The target, a DUF2188 domain-containing protein: MGKNQHVTPHKDGGWQVKGENNLRATVRTSTQAEAIERAREIARRQESELFIHGKNGRIRERDSYGNDPYPPKG

The starting binder, an antibody Fv: VH: EVQLVESGGGLVKPGGSLKLSCAASGFTVSNYDMSWVRQSPEKRLEWVATIRKIGGLTYYPDSVKGRFTISRDNAKNTLYLQMSSLRSDDTAIYYCTREIQMKDKFGYWGQGTILTVSS VL: DIVVTQSPKFMSTSAGDRVSITCKARQDVYKDLNWYQQKPGQSPKLLIYRASRRATGVPDRFTGSGSGTDFTLTISSVQSEDVADYFCQQTLFSKHTFGAGTKLELK

In silico complex, binder last:
């Protein structure tokens, strides 16, 4: 089981992908879409969760690729 | 019960435009990543568009990028594919699909709608 | 783009035989590979997702195996209703790609 991945705004503009509790971003991107795709790939390989944050830093979406029984409602 | 029903296919001349619809029931389309996949007369399957549940983010292969637009209308629970600058090699059956999530044990595909691009 | 090469293209076999169809991705797609069955006049039907997980209603004779780049769909005892086209699909990347398909027929 790998680290959960967070897609967050970067302080200097753009977006970043960061493993949970890591000090440094794994990937920095210009768009949220690109960051989400990179984070989704990482989270799927690690069977972990993906957290997508809004510009205010609050979590807006959560996707699970592990054994977490947290599917979206139908 | 989950259902996906495509419509809007037909005969179009090269350079033309057409909009496909996929009516969904038994689930809310905005809670899932949704896709269009086409199948050529030679039976080859090709993914052509995805709209992600988050932010309505959209993705396309190079073969259709700039010509096709996927969208959804959450009030109508309906997915769309707007196609323009159509070519003969866009001739295919177009399927609407719901992307499988980790908990899903069933893949959902519509029955397809036929687009023919011919002069 | 992630090229996915499927083989064989065509397979003729006898009822009760064990058959295997392979799918090779040009780069590592982890376990994110699906298998589909398509009978004439029908849309594709999901058989296996995440390389090895059987979809609901799929008989036990269908099994998927592999990870990374090499994947196999095995039918342990082919039945007459298994005559169909079979396709694999990688889904690790958002630009999903399908194999070219395998046509299974009975002798």
């Amino acid at each position: 089981m790998g680290k959960n991945q967070h897609v967050t705004p970067h302080k200097d503009g753009g977006w970043q992908v960061k493993g949970e509790n890591n000090l440094r971003a794994t990937v920095r991107t210009s768009t949220q879409a690109e960051a989400i795709e990179r984070a989704r790939e990482i989270a799927r390989r690690q069977e972990s969760e993906l957290f997508i944050h809004g510009k205010n830093g609050r979590i807006r979406e959560r996707d699970s690729y592990g054994n977490d029984p947290y599917p979206p409602k139908g | 019960e989950v259902q996906l029903v495509e419509s809007g296919g037909g005969l179009v001349k090269p350079g033309g435009s057409l909009k496909l619809s996929c009516a969904a029931s038994g689930f809310t389309v905005s809670n899932y990543d949704m896709s269009w996949v086409r199948q050529s007369p030679e039976k080859r399957l090709e993914w052509v568009a995805t709209i992600r549940k988050i932010g309505g983010l959209t993705y396309y292969p190079d073969s259709v990028k700039g010509r096709f637009t996927i969208s959804r209308d959450n009030a109508k629970n309906t997915l769309y594919l707007q196609m323009s600058s159509l070519r003969s090699d866009d001739t295919a059956i177009y399927y609407c699909t719901r992307e499988i999530q980790m908990k899903d044990k069933f893949g959902y595909w519509g029955q397809g709608t036929i687009l023919t691009v011919s002069s | 783009d992630i090229v996915v090469t499927q083989s064989p293209k065509f397979m003729s076999t006898s009822a009760g035989d064990r058959v295997s169809i392979t799918c090779k991705a040009r780069q590592d797609v982890y376990k994110d590979l699906n298998w589909y069955q398509q009978k004439p006049g029908q849309s594709p039907k999901l058989l296996i997702y995440r390389a090895s997980r059987r979809a609901t209603g799929v008989p036990d004779r269908f099994t998927g195996s592999g990870s990374g780049t090499d994947f196999t769909l095995t039918i342990s005892s082919v039945q007459s209703e298994d005559v169909a086209d079979y396709f694999c699909q990688q889904t690790l990347f958002s630009k999903h790609t399908f194999g070219a398909g395998t046509k299974l027929e009975l002798k």

The site spans a target helix carrying Ile36, Glu37, Arg40, Glu41, Arg44 and Arg45, a loop carrying Glu47, and strands where Leu50 and Ile52 lie near acidic Glu61 and Asp63. Numbering runs sequentially along each chain, without an antibody scheme. Every structure and binding outcome here is a computed prediction, with nothing measured.

## Mutant 1: CDR-L1

What's the verdict on light-chain Y30G? Favourable: predicted binding improves, and the mutation is kept.

The tyrosine lies against target Arg44, Arg45 and Glu47, hydrogen-bonding to the last, while glycine only grazes Arg45. Light-chain Arg53 replaces Lys31 as a salt-bridge partner of target Glu47, and light-chain Arg50 bonds to the backbone of target Arg44. Removing the ring may let CDR-L2 settle closer.

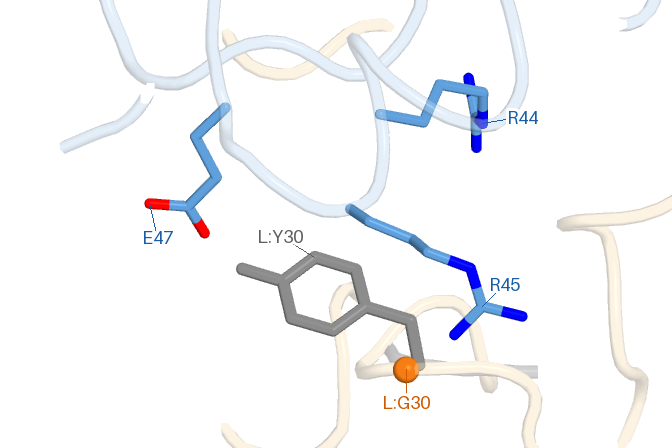
Light-chain Y30G, with the old side chain gray, the new residue orange and target Arg44, Arg45 and Glu47 blue. Only one of the repeated predictions is pictured each time, with dashes for its possible hydrogen bonds; the description keeps to bonds found in a majority of the models.

## Mutant 2: Both chains

Following heavy-chain R52W/M102L and light-chain R50I/S94N, how does the binder compare with the best design so far? It is predicted to bind far worse.

No reliable pose emerges. The mutations remove light-chain Arg50's salt bridge to target Glu47, a plausible cost, but the blame cannot be apportioned.

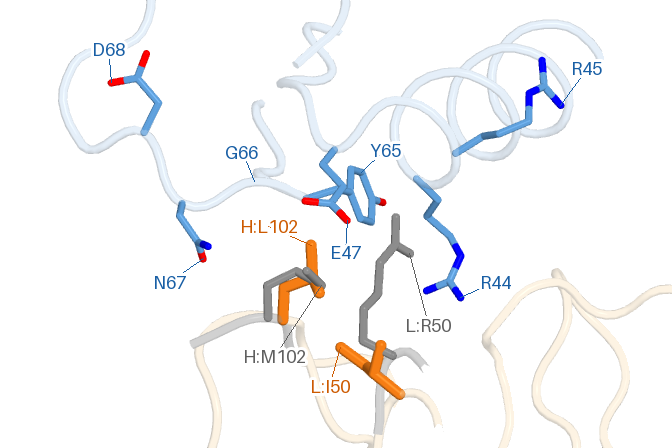
Heavy-chain M102L and light-chain R50I with target Arg44, Glu47 and Gly66.

## Mutant 3: CDR-H3

Does heavy-chain M102I reduce binding? No, predicted binding holds, though without a gain methionine stays.

Methionine rests on target Gly66, and the branched isoleucine also reaches Glu47 and Tyr65. Touching more residues need not make a better interface.

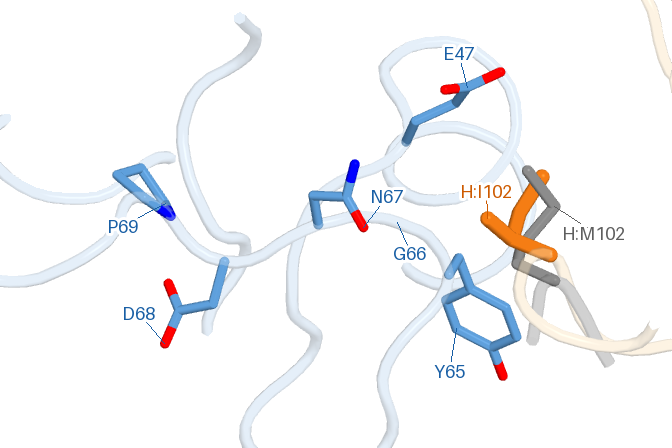
Heavy-chain M102I with target Glu47, Tyr65 and Gly66.

## Mutant 4: CDR-H1

Does heavy-chain D33E improve binding? Yes, in the prediction, and it is carried forward.

Aspartate brushes target Arg40, and glutamate makes no lasting contact, so the benefit seems indirect. Heavy-chain Arg52 stops pressing on the like-charged target Arg40, meets Ile36 and forms salt bridges with Glu61 and Asp63. The longer acid may steer it toward these partners.

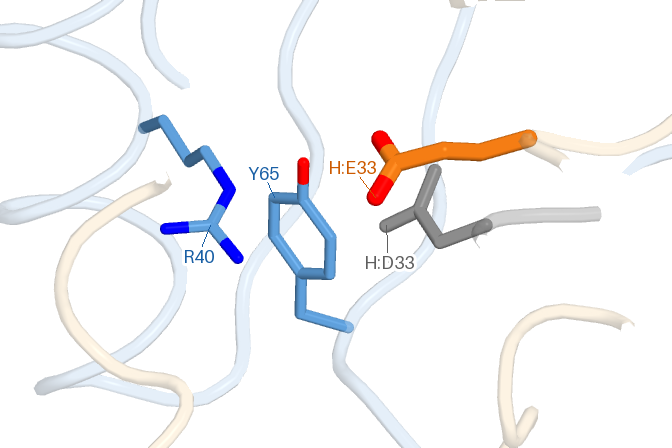
Heavy-chain D33E with target Arg40 and Tyr65.

## Mutant 5: CDR-H2

After heavy-chain R52Y, does the binder attach better than before? No, it is predicted to attach less well, so arginine stays.

Tyrosine keeps the contact with target Ile36 but cannot form the salt bridges to Glu61 and Asp63. New bridges from heavy-chain Glu33 and Glu99 to target Arg40 and Arg44, respectively, apparently fail to compensate.

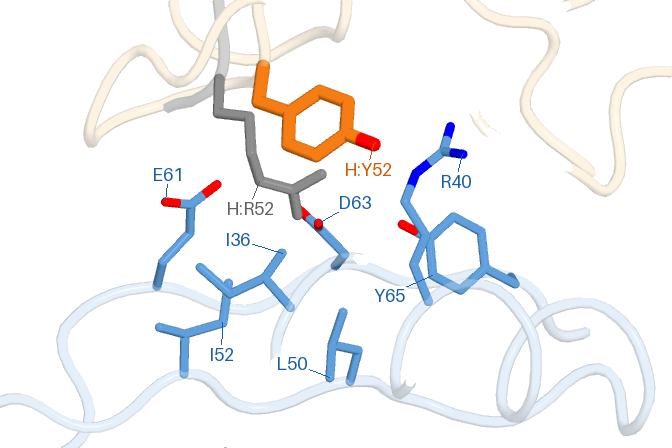
Heavy-chain R52Y with target Ile36, Arg40, Glu61 and Asp63.

## Mutant 6: Both chains

Would you expect heavy-chain M102T and light-chain D28W/R53E/F93Y to help engagement? No, they are predicted to hinder it greatly.

The binder cannot be placed with confidence. Light-chain Asp28 and Arg53 normally pair with target Arg45 and Glu47. Removing one charge and reversing the other may be responsible, though neither is tested alone.

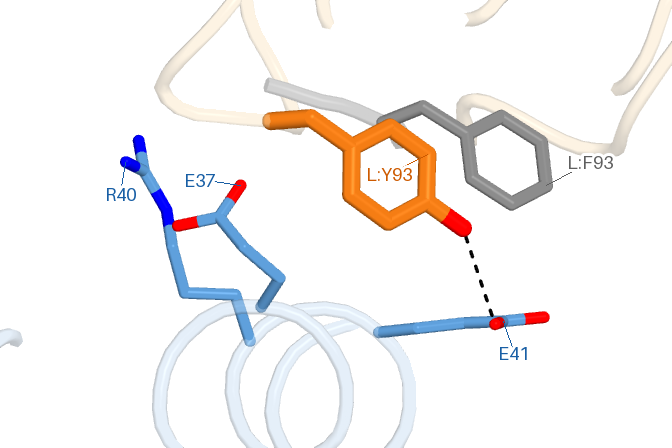
Light-chain F93Y with target Glu37, Arg40 and Glu41.

## Mutant 7: CDR-H2 and CDR-H3

What's the verdict on heavy-chain R52Y/G55F/Q101K/M102I? Favourable: computed binding improves, and all four join the best design so far.

Two heavy-chain positions without steady contacts now engage. Phe55 covers target Ile36, Ile52, Arg60 and Glu61, and its backbone bonds to Glu61. Heavy-chain Lys101 forms a salt bridge with target Asp63 and bonds to the Ser64 backbone.

Heavy-chain Tyr52 hydrogen-bonds to target Arg40, which also pairs with heavy-chain Glu33, while heavy-chain residue 102 moves from target Gly66 to Glu47. Since R52Y alone hurts and M102I alone is neutral, the other two are likely contributors, but this mutant cannot separate them.

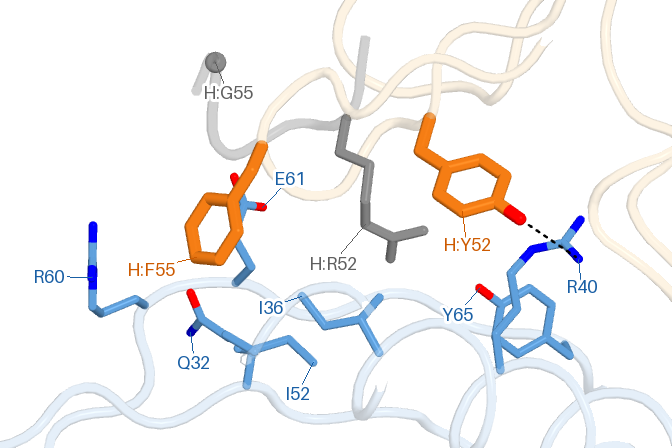
Heavy-chain R52Y/G55F with target Ile36, Arg40, Ile52 and Glu61.

## Mutant 8: Both chains

Following heavy-chain F27Y/N31Y/Y52S and light-chain F93K, how does binding compare with the best design so far? It is predicted to be much weaker.

Heavy-chain positions 27 and 31 remain unengaged, and Ser52 loses hold of target Arg40. Light-chain Lys93 trades packing on target Glu41 for a salt bridge. The pose also shifts, obscuring any single cause.

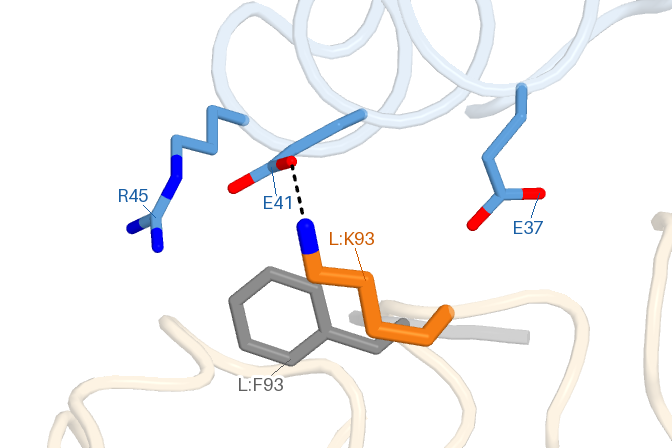
Light-chain F93K with target Glu37, Glu41 and Arg45.

## Mutant 9: CDR-H3

Does heavy-chain K101L reduce binding? Yes, predicted binding falls sharply.

Leucine has neither the charge to pair with target Asp63 nor a side-chain donor for the Ser64 backbone, and it finds no stable contact. Heavy-chain Lys53 also loses its links to target Glu61 and Arg62. This acidic strand appears to favor a positive partner.

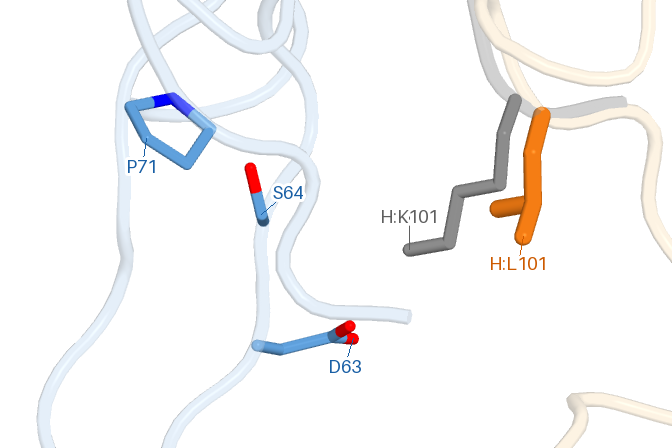
Heavy-chain K101L with target Asp63 and Ser64.

## Mutant 10: CDR-L3

Does light-chain L92E improve binding? No, it makes modelled binding far worse.

Leucine nestles against target Glu41 and Arg45, with a backbone hydrogen bond to Arg40. Glutamate gains a salt bridge to Arg45 but gives up the other two partners, and heavy-chain Lys53 and Phe55 lose polar links to target Glu61. An acid may be unwelcome so near target Glu41.

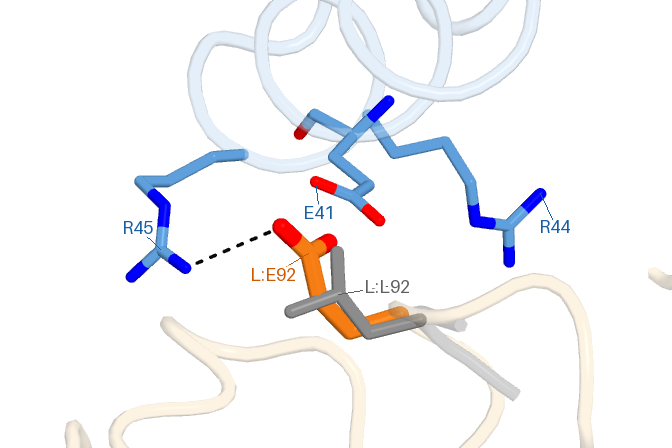
Light-chain L92E with target Glu41, Arg44 and Arg45.

## Mutant 11: Both chains

With heavy-chain Y59S and light-chain R50K/R53S/F93I, does the binder attach better? No, it is expected to attach far less well.

The new pose is too uncertain to read. Before mutation, heavy-chain Tyr59 bonds to target Glu37, both light-chain arginines pair with target Glu47, and light-chain Phe93 leans on target Glu41. Disturbing these together may remove too much support.

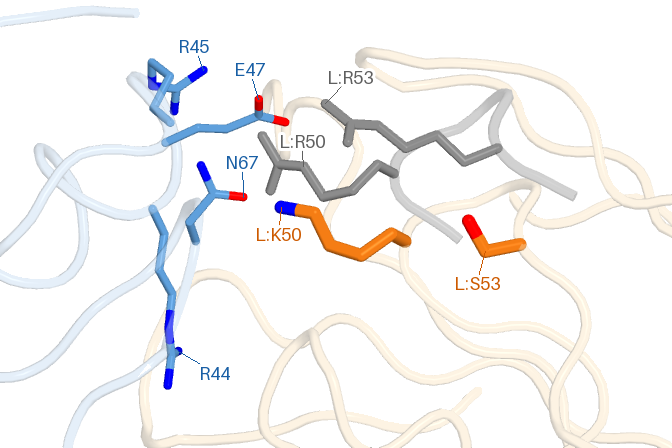
Light-chain R50K/R53S with target Arg44 and Glu47.

## Mutant 12: The heavy-chain loops

Would you expect heavy-chain E33D/Y52R/F55L/K101M to help? No, it should hinder engagement, according to the prediction.

Heavy-chain Asp33 still pairs with target Arg40 but sits near the like-charged Asp63. Similarly, heavy-chain Arg52 pairs with target Glu37 but crowds Arg40. Heavy-chain Leu55 meets target Gln32 and Ile36, abandoning the strands, and heavy-chain Met101 loses the bridge to target Asp63. Any of these could contribute.

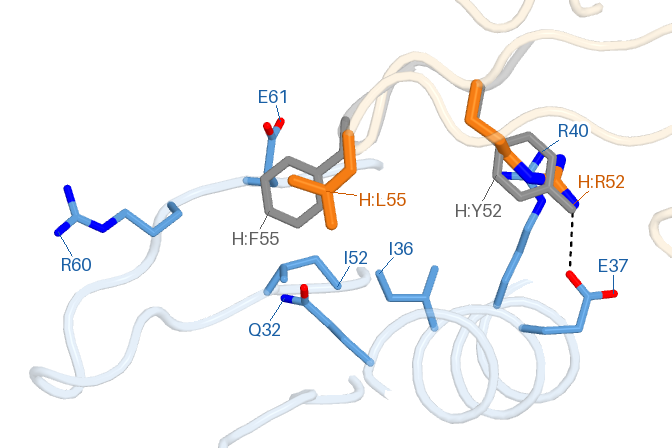
Heavy-chain Y52R/F55L with target Gln32, Ile36, Glu37 and Arg40.

## Mutant 13: CDR-H2

What's the verdict on heavy-chain Y52A? Neutral: predicted binding is about unchanged, and tyrosine stays.

Alanine gives up the hydrogen bond and packing with target Arg40, while the backbones of light-chain Thr91 and Ser94 gain bonds to target Arg40 and Glu37. The ring seems dispensable here, perhaps because those bonds compensate.

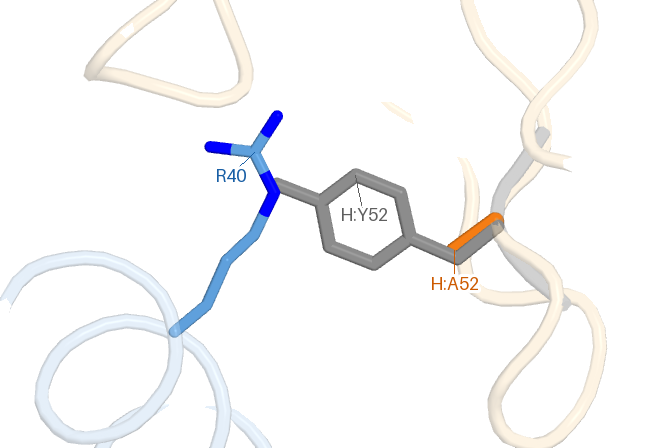
Heavy-chain Y52A with target Arg40.

## Mutant 14: CDR-H2

Following heavy-chain I54P, how does the binder compare with the best design so far? It is predicted to bind worse.

Isoleucine spans target Ile36, Leu50, Ile52, Glu61 and Asp63, whereas proline reaches only Glu61. Losing the hydrophobic patch probably matters. Proline may also constrain the loop, since heavy-chain Phe55 loses its backbone bond to target Glu61.

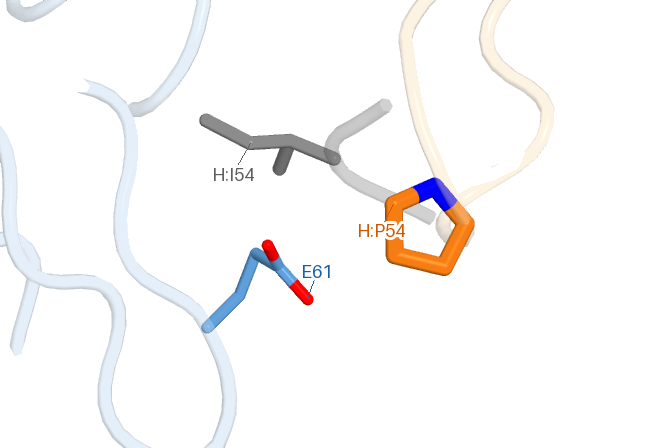
Heavy-chain I54P with target Glu61, the old binder overlaid on the new pose.

## Mutant 15: Both chains

Do heavy-chain G26S/N31I/L57I and light-chain S94T reduce binding? Yes, computed binding drops steeply.

Heavy-chain positions 26 and 31 have no steady contact before or after, and Ile57 keeps target Ala33 but loses Ile36. Light-chain Thr94 engages target Glu37 and Arg40 more fully than serine, yet heavy-chain Tyr52 and Lys53 lose bonds to target Arg40 and Glu61. These mixed changes do not readily explain so large a drop.

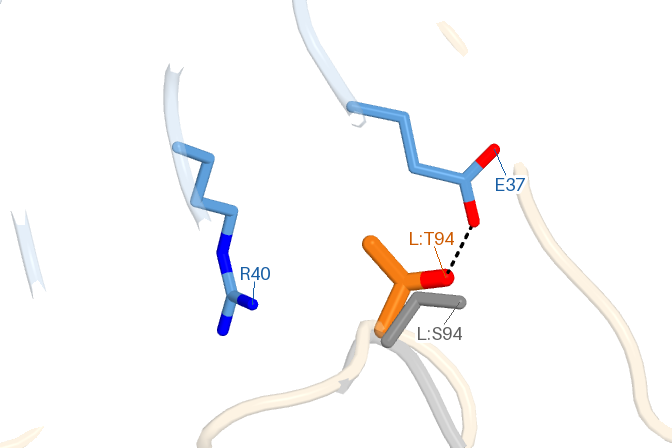
Light-chain S94T with target Glu37 and Arg40.

## Mutant 16: Both chains

Do heavy-chain I54V/R98G/K101S and light-chain T91V improve binding? No, they make predicted binding much worse.

In a shifted pose, heavy-chain Val54 retains only target Glu61, and heavy-chain Ser101 loses target Asp63 and Ser64. Light-chain Val91 lacks threonine's hydrogen bonds to target Arg44. Heavy-chain position 98 makes no steady contact either way, though glycine could loosen its loop. The individual costs are unknown.

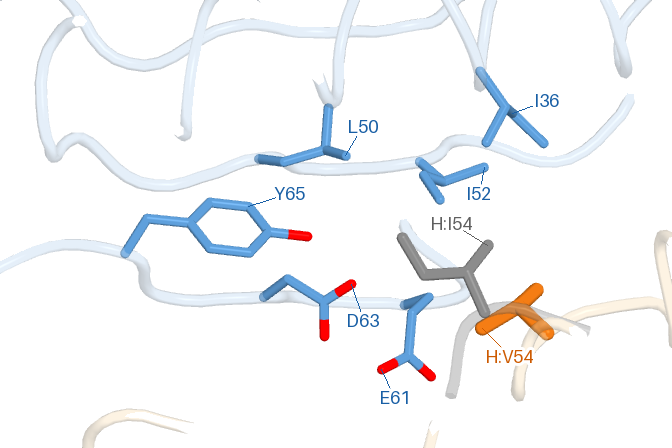
Heavy-chain I54V with target Ile36, Leu50, Ile52 and Glu61.

## Mutant 17: CDR-H3

After heavy-chain K101M, does the binder attach better than before? No, it is predicted to attach less well, so lysine stays.

Methionine approaches lysine's length, yet it loses the bridge to target Asp63 and merely skims Ser64. Together with the leucine result, this suggests that the charged tip matters beyond reach alone.

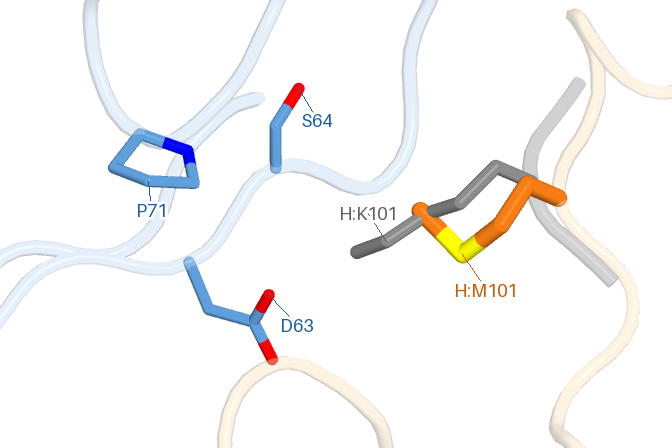
Heavy-chain K101M with target Asp63 and Ser64.

## What the predictions favor

The overall best is mutant 7, carrying heavy-chain D33E/R52Y/G55F/Q101K/M102I and light-chain Y30G. It is predicted to bind far better than the starting binder.

Its sequence: VH: EVQLVESGGGLVKPGGSLKLSCAASGFTVSNYEMSWVRQSPEKRLEWVATIYKIFGLTYYPDSVKGRFTISRDNAKNTLYLQMSSLRSDDTAIYYCTREIKIKDKFGYWGQGTILTVSS VL: DIVVTQSPKFMSTSAGDRVSITCKARQDVGKDLNWYQQKPGQSPKLLIYRASRRATGVPDRFTGSGSGTDFTLTISSVQSEDVADYFCQQTLFSKHTFGAGTKLELK

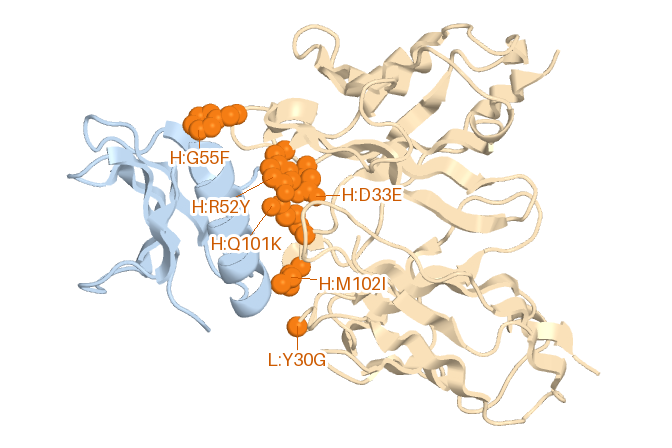
The final complex, with the target pale blue, the binder pale orange and side chains that differ from the start as orange spheres.

On the heavy chain, the predictions favor substantial hydrophobic side chains at 54 and 55, over the patch around target Ile36 and Ile52, and lysines at 53 and 101, facing target Glu61 and Asp63. Single mutations directly support heavy-chain Ile54 and Lys101. Heavy-chain Glu33 and Tyr59 supply polar partners for target Arg40 and Glu37. Heavy-chain position 102 tolerates methionine or isoleucine, and the preference at 52 seems to depend on its surroundings.

On the light chain, they favor glycine over tyrosine at 30 and nonpolar leucine over glutamate at 92. The best design also keeps light-chain Asp28 against target Arg45, light-chain Asp32 and Thr91 against target Arg44, light-chain Arg50 and Arg53 against target Glu47, and light-chain Phe93 on target Glu41, though none is tested alone.

The predictions argue against removing the charge at heavy-chain 101, placing proline at heavy-chain 54, or replacing several established contacts at once. They also caution against trading packing near target Glu41 for a charge, because a new salt bridge can come with a much poorer modelled interface.